# Designing a minibinder for nucleoside diphosphate kinase

A catalytic histidine, which passes phosphate from one nucleotide to another, marks our site on nucleoside diphosphate kinase from Bacillota.

Target sequence: MEEKTLVIIKPDGVKRHLVGRIISRFEDRQLTIDKMRFGCLTKEMAQAHYAHLADKPFFQDIVDYMTSGPVVFIVLKGENAIEMVRKMIGTTNALEANPGTIRGDFATNKSQNIIHASDCLAAADVEIKRFFNEASLTSVKQ

Starting minibinder, 92 residues: SNILKKVLMSKERAEEVRELLEDFTSITPETRPIYNKLIELLSSGKPVKAYLVIKLANELDRKTQFSEKDEELLLEIKRVIDEAVEEYEASQ

Predicted complex (target, then binder):
């Protein structure tokens, strides 16, 4: 079954110049890039994405982190893309992620895990709509 | 012996971790025994061995495909544990 999923290469992944290496992994697995955007999240969009954590004392830290620099949004399309991409990125604690996964091969600490992937089809649909509308990104200033 | 086996998390830090864990939604039948043991350990009202908390948290992570929410909760749990370890070491 052909599915769409959303990947976000987080600010630490962009700063460390991992964008090309990460994209290559998805294309090697024969996933199709349906859409791609590079830019900084607005605070409003980061707050919306993490709204389920809004009552937590660390909420602002997450919002600040995700708006601290440019990210890459990628819509990937392929058979069983949700599960396939989630397996490719590895476990949440990047230092414990298996070799061969994106986090296992590239992550260097527990706190910054370089990449997000949608956890199910319903989440992917919501996230794609959120991050691929005109108001969700600002241009990176030259 | 591993020096981390001596480190105790204060009861306040244990409660902080427990509260984060109680919001998890990604627990499966396979991982529930690990989750329950971790909750029980953190609910004692006493300082707890950081090594045991770390061991169980890592086992849970290896066996669970977390939702985005639970992923962020786990990252925060790891940060709280690291701070608790630093606090203990600074007090020695």
């Amino acid at each position: 079954m052909e599915e769409k999923t959303l990947v976000i290469i987080k600010p630490d992944g962009v700063k460390r110049h991992l964008v090309g290496r990460i994209i290559s992994r998805f294309e090697d697995r024969q996933l199709t890039i349906d859409k791609m955007r590079f830019g900084c999240l607005t605070k409003e969009m980061a707050q919306a994405h993490y709204a389920h954590l809004a009552d937590k004392p660390f909420f602002q830290d997450i919002v600040d982190y995700m708006t601290s620099g440019p990210v890459v949004f990628i819509v990937l399309k392929g058979e069983n893309a949700i599960e396939m991409v989630r397996k490719m990125i590895g476990t949440t604690n990047a230092l414990e992620a298996n070799p061969g996964t994106i986090r296992g091969d590239f992550a260097t600490n527990k706190s910054q895990n370089i990449i997000h992937a949608s956890d199910c089809l319903a989440a992917a649909d919501v996230e794609i709509k959120r991050f691929f509308n005109e108001a969700s990104l600002t241009s990176v200033k030259q | 012996s591993n020096i981390l086996k001596k480190v105790l998390m204060s009861k306040e830090r244990a409660e902080e971790v427990r509260e984060l864990l109680e919001d998890f939604t990604s627990i499966t039948p396979e991982t529930r025994p690990i989750y329950n043991k971790l909750i029980e350990l953190l609910s004692s009202g006493k300082p707890v061995k950081a090594y045991l908390v770390i061991k169980l948290a890592n086992e849970l992570d290896r066996k669970t495909q977390f939702s985005e929410k639970d992923e962020e909760l786990l990252l925060e749990i790891k940060r709280v544990i690291d701070e608790a370890v630093e606090e203990y070491e600074a007090s020695q």

All structures here are computed, as is every verdict on whether binding rises, falls or holds; nothing is measured. Each design is compared with the parent sequence, the best one so far. The starting binder cannot be placed reliably on the target, so its contacts are unknown.

## Binder helix 5 and its neighbours

Q: We begin with binder L75 in helix 5. What does L75->P do?

A: The design ranks lower and has no dependable placement either. Proline lacks the backbone NH that a helix needs, so it may distort helix 5.

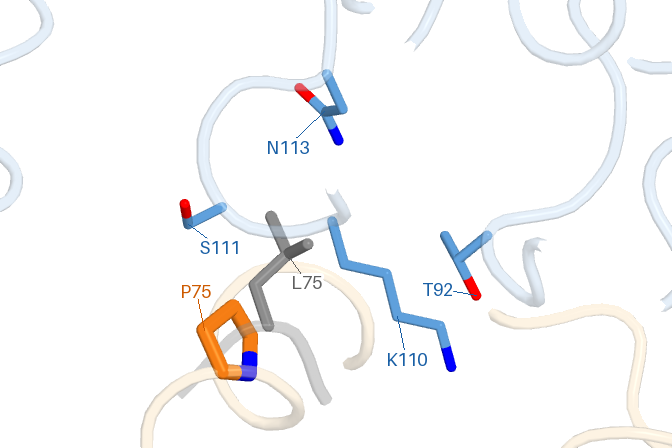
L75->P, with the old side chain gray, the new one orange, and target T92, K110, S111 and N113 blue. Each close-up shows one of several predicted models, with close polar atoms joined by dashes; the discussion ignores those that don't recur across predictions.

Q: The same helix carries the acidic E68 and E71. How does E68->Q/E71->M fare?

A: This pair is expected to reduce affinity. The binder's position remains uncertain, leaving no contacts to explain why.

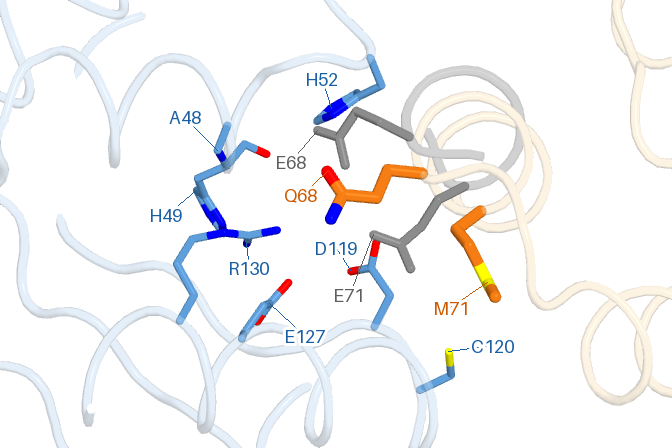
E68->Q/E71->M with target H49, H52 and D119, the old binder overlaid on the new pose.

Q: Binder D61 sits in helix 4. What follows from shortening it with D61->S?

A: The ranking is essentially unchanged, and D61 stays. Serine only grazes target T91 and N93, perhaps too lightly to matter.

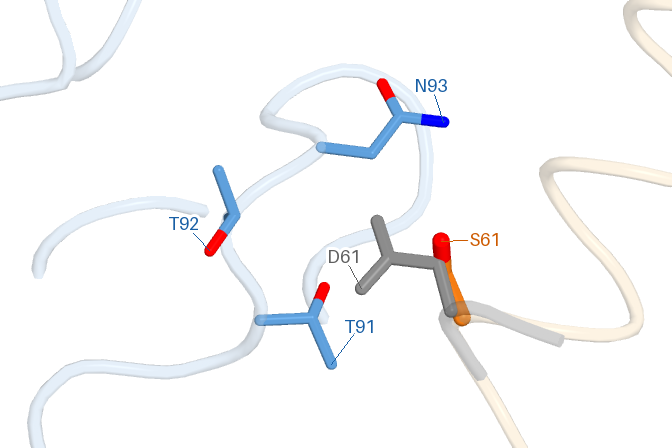
D61->S with target T91, T92 and N93.

Q: Back in helix 5, what happens when L73->Y introduces an aromatic ring?

A: The design ranks about level with the parent sequence, which keeps L73. Tyrosine rests against target L53, K56 and F58, but these contacts bring no clear predicted advantage.

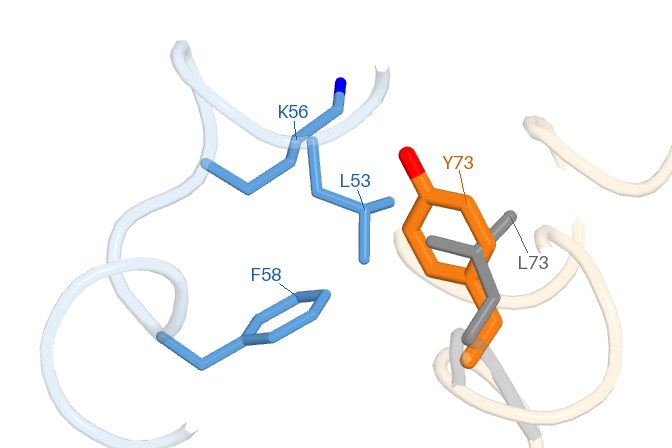
L73->Y with target L53, K56 and F58.

Q: D23->Y/E71->T replaces acidic residues in binder helices 2 and 5. Which way does it go?

A: It ranks lower. No reliable arrangement emerges, and neither substitution can be blamed alone.

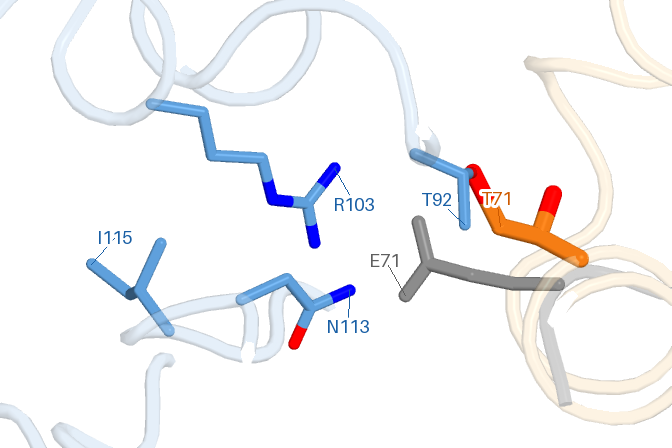
E71->T with target T92, R103, N113 and I115.

Q: Suppose E68 and E71 both become amides, as in E68->N/E71->Q. What would you expect?

A: The modelled interface improves greatly, and this becomes the parent sequence. Binder N68 hydrogen-bonds to the backbone of target A117 and lies against target D119, bonding to it through both side chain and backbone. Binder Q71 meets target T92 and hydrogen-bonds to target R103.

Plausibly, a short neutral amide fits beside the acidic D119, where glutamate would be repelled. Losing charge is not enough, since E68->Q/E71->M does that too. The credit belongs to the pair.

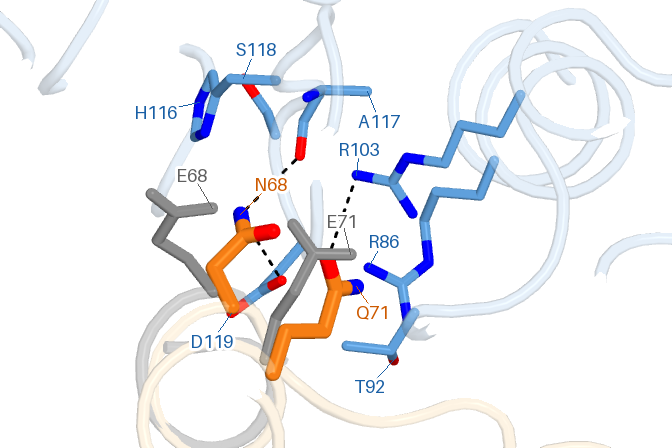
E68->N/E71->Q with target T92, R103, A117 and D119.

## Around the catalytic cleft

Q: Binder E72 in helix 5 forms a salt bridge with target K10 and touches target Y50, L53 and I62. How does E72->Y compare?

A: Predicted affinity falls. Tyrosine keeps those three neighbours and hydrogen-bonds to K10 and Y50. Neutral hydrogen bonds may not repay the lost charge pairing, or the ring may be too bulky.

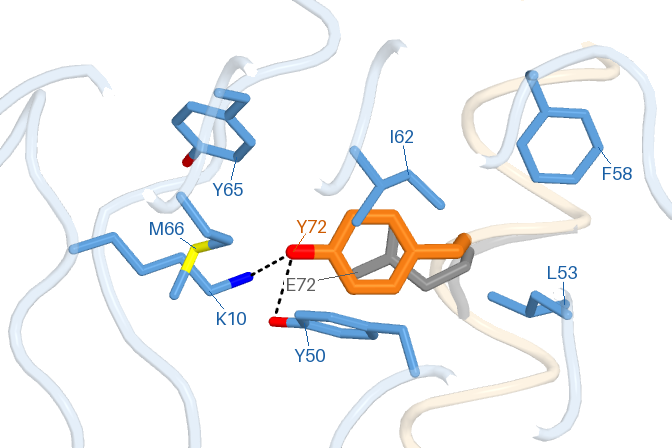
E72->Y with target K10, Y50, L53 and I62.

Q: In the loop before helix 5, binder Q65 leans on target R86. What about Q65->Y?

A: The modelled interface deteriorates. Y65 contacts target K87, and its backbone hydrogen-bonds to R86. Elsewhere, binder K69 loses target L53, while binder E72 loses its salt bridge to target K10 and its contact with I62. The loop substitution seems to shift the adjoining helix.

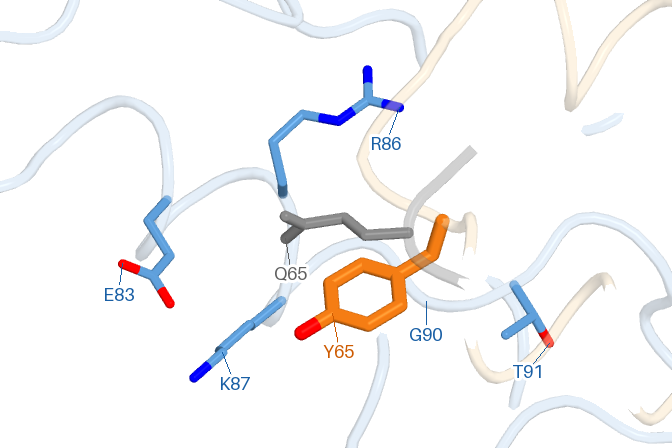
Q65->Y with target R86 and K87.

Q: Binder K69, early in helix 5, lies against target H52 and L53. What is the effect of K69->P?

A: This design ranks far lower and can no longer be placed with confidence. Proline probably both constrains the backbone and removes the long side chain that reaches those residues.

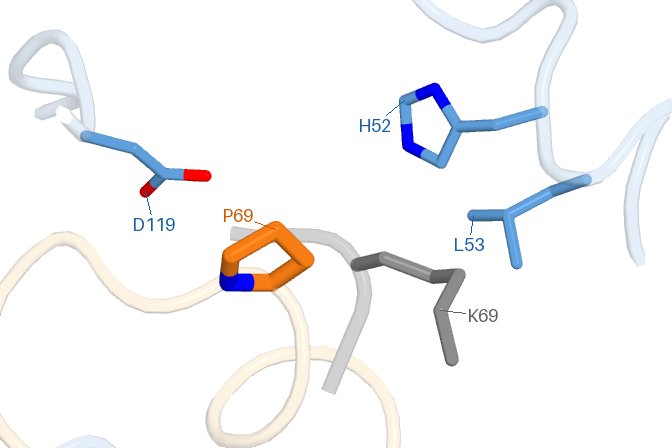
K69->P overlaid on the parent's pose, with target H52, L53 and D119.

## The target's T92 and K110 loops

Q: Binder Q71 and L75, a helical turn apart, both touch target T92, and Q71 hydrogen-bonds to target R103. Where does Q71->N/L75->Y land?

A: Far below the parent sequence, with no trustworthy binding geometry. Asparagine may fall short of its partners, or tyrosine may crowd T92; this design cannot separate the two.

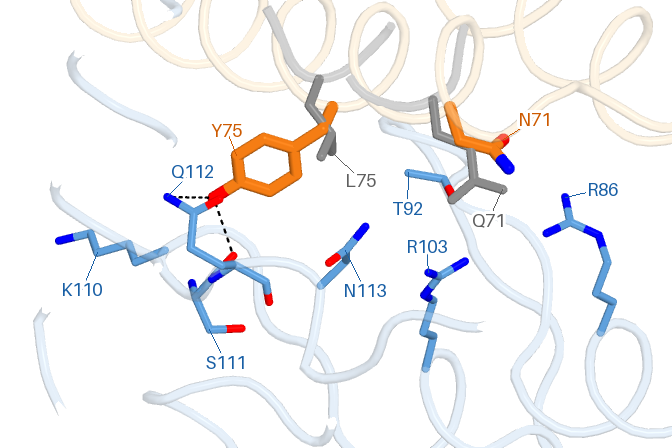
Q71->N/L75->Y with target T92, R103, K110 and S111.

Q: Farther along helix 5, binder K78 contacts target N93. What does K78->L bring?

A: It is expected to enhance affinity greatly, and L78 joins the parent sequence. Leucine keeps the N93 contact and also meets target K110. A likely reason is that it removes repulsion between the lysines while offering a nonpolar surface to the hydrocarbon part of K110.

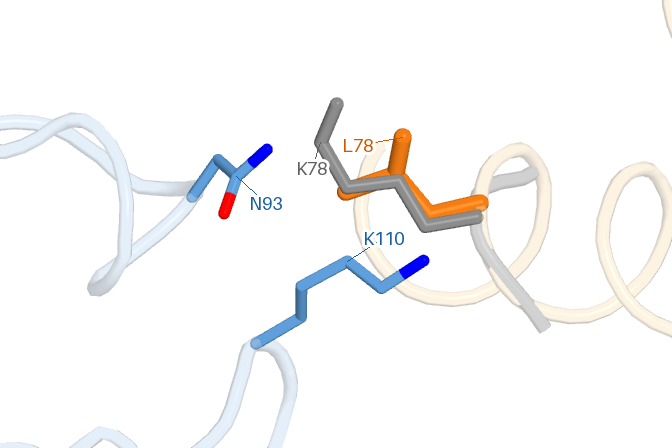
K78->L with target N93 and K110.

## Binder helix 4 and the start of helix 5

Q: Binder D61 sits against target T91 and T92, hydrogen-bonding to the T92 side chain and the backbones of T92 and N93. Binder E72 touches target Y50, L53 and I62. How does D61->N/E72->I fare?

A: The modelled interface deteriorates sharply, and the binder's placement becomes uncertain. Asparagine may accept the loop's hydrogen bonds less well than aspartate, and branched isoleucine may fit poorly at 72. Either or both could be responsible.

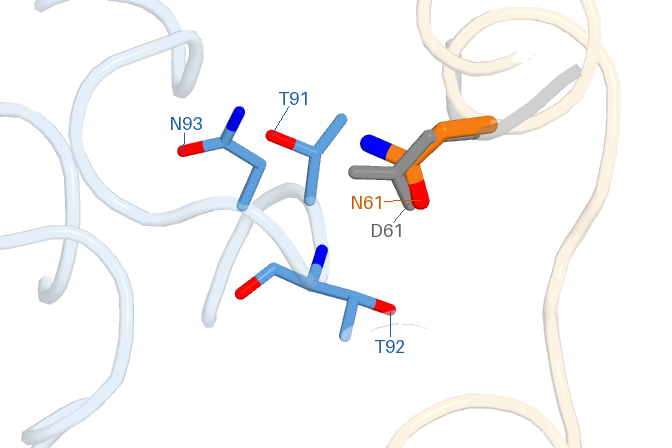
D61->N overlaid on the parent's pose, with target T91, T92 and N93.

Q: Binder N68 touches the target's catalytic H116 and hydrogen-bonds to its D119 and the A117 backbone. What happens with N68->K?

A: A large loss of affinity is predicted, with no dependable complex to inspect. Although lysine could complement the charge of D119, it is probably too long to reproduce asparagine's close hydrogen bonding.

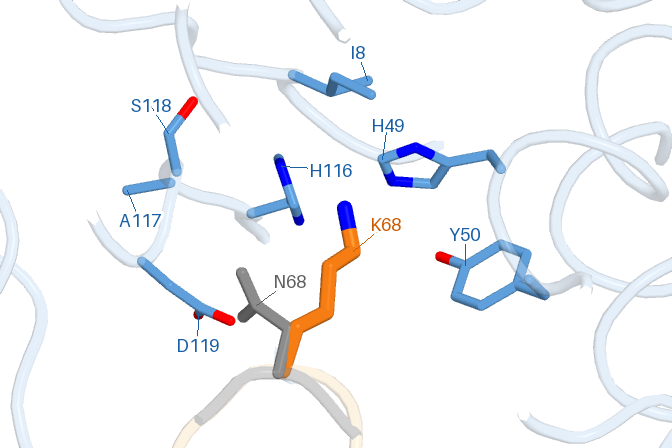
N68->K overlaid on the parent's pose, with target H116, A117 and D119.

## The target surface from T92 to E96

Q: Binder L74 in helix 5 rests on target T92. What does the isomer swap L74->I do?

A: The design ranks lower. Isoleucine still touches T92, so the contacts do not explain the result; its weaker preference for helices may contribute.

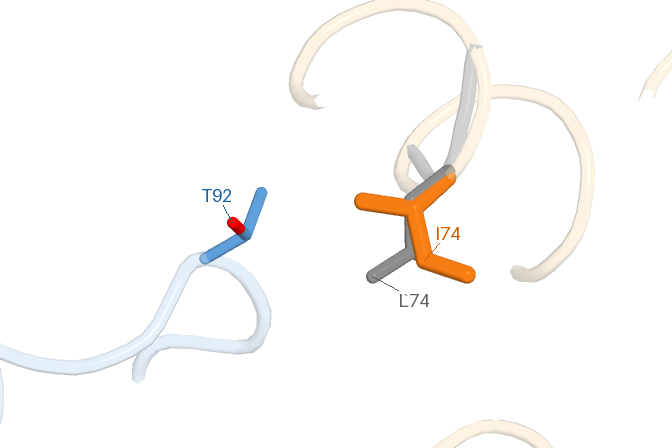
L74->I with target T92.

Q: Binder I54 in helix 4 makes no persistent contact with the target. What follows from I54->Y?

A: The modelled interface improves, and Y54 is carried forward. It hydrogen-bonds to target N93 and E96 and lies against E96 and K110. Tyrosine's reach and hydroxyl tip appear to suit this polar patch.

Meanwhile, binder N68 gains a hydrogen bond to target R86 and loses its side-chain bond to D119. Binder Q65 and L73 lose touch with target R86 and L53, respectively.

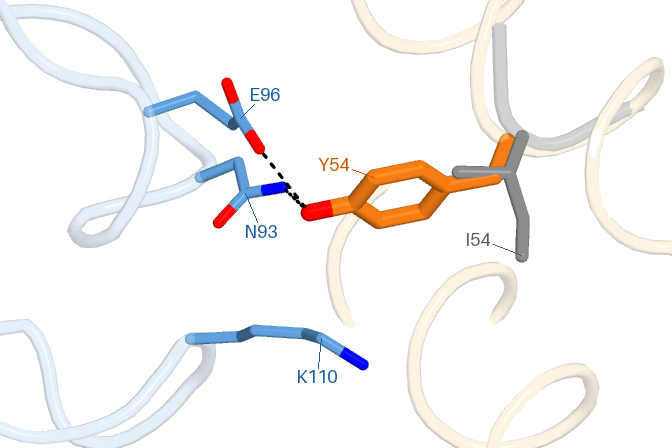
I54->Y with target N93, E96 and K110.

Q: Binder L74 still contacts target T92. How does the larger side chain of L74->F compare?

A: The ranking holds about steady, so L74 stays. Phenylalanine reaches both T92 and N93, and binder Q65, N68 and L73 regain contact with target R86, H116 and L53, respectively. However, binder Y54 stops resting against target E96, and N68 loses its hydrogen bond to R86. The gains and losses may cancel.

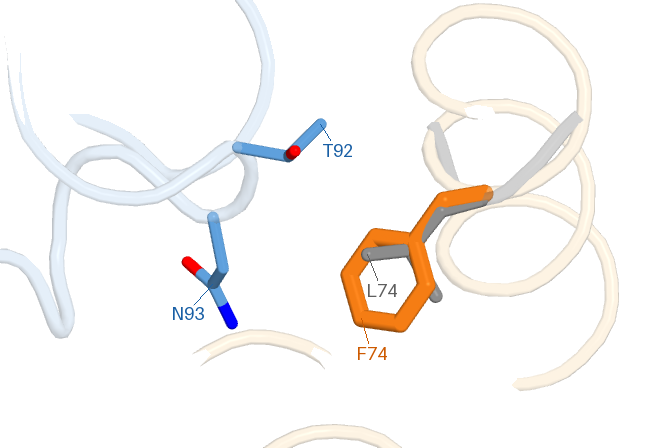
L74->F with target T92 and N93.

## The whole interface

The best design carries I54->Y/E68->N/E71->Q/K78->L. It ranks far higher than the start, and its interface is predicted with confidence.

Its sequence: SNILKKVLMSKERAEEVRELLEDFTSITPETRPIYNKLIELLSSGKPVKAYLVYKLANELDRKTQFSNKDQELLLEILRVIDEAVEEYEASQ

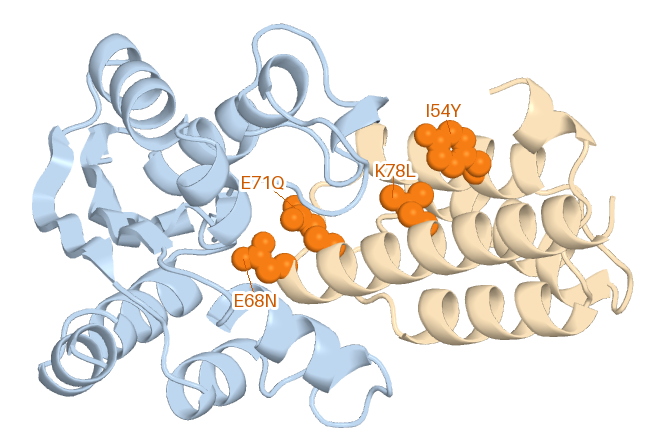
The final complex, with the target pale blue, the binder pale orange, and side chains that differ from the start as orange spheres.

What does this target want? The predictions favor neutral amides at binder positions 68 and 71, a benefit seen as a pair. In the final model, N68 hydrogen-bonds to target R86, the A117 backbone and, through its own backbone, D119, while Q71 rests on target T92. They also favor nonpolar leucine over lysine at 78, beside target N93, and a tyrosine at 54 that reaches target N93, E96 and K110.

Around these, binder D61 hydrogen-bonds to the target's T92 and N93, and binder L74 and L75 cover T92. The long side chains of binder K69 and E72 meet the surface around target L53. Binder L20, L73 and E76 contact target F58, while binder D23 and D82 form salt bridges with target K56 and K110, respectively, though most of these outer positions are not tested alone.

The predictions disfavor proline at binder positions 69 and 75, lysine at 68, tyrosine at 65 or 72, and isoleucine at 74. They also weigh heavily against the pairs Q71->N/L75->Y and D61->N/E72->I. Aromatic rings at 73 and 74 touch the target without a clear predicted gain.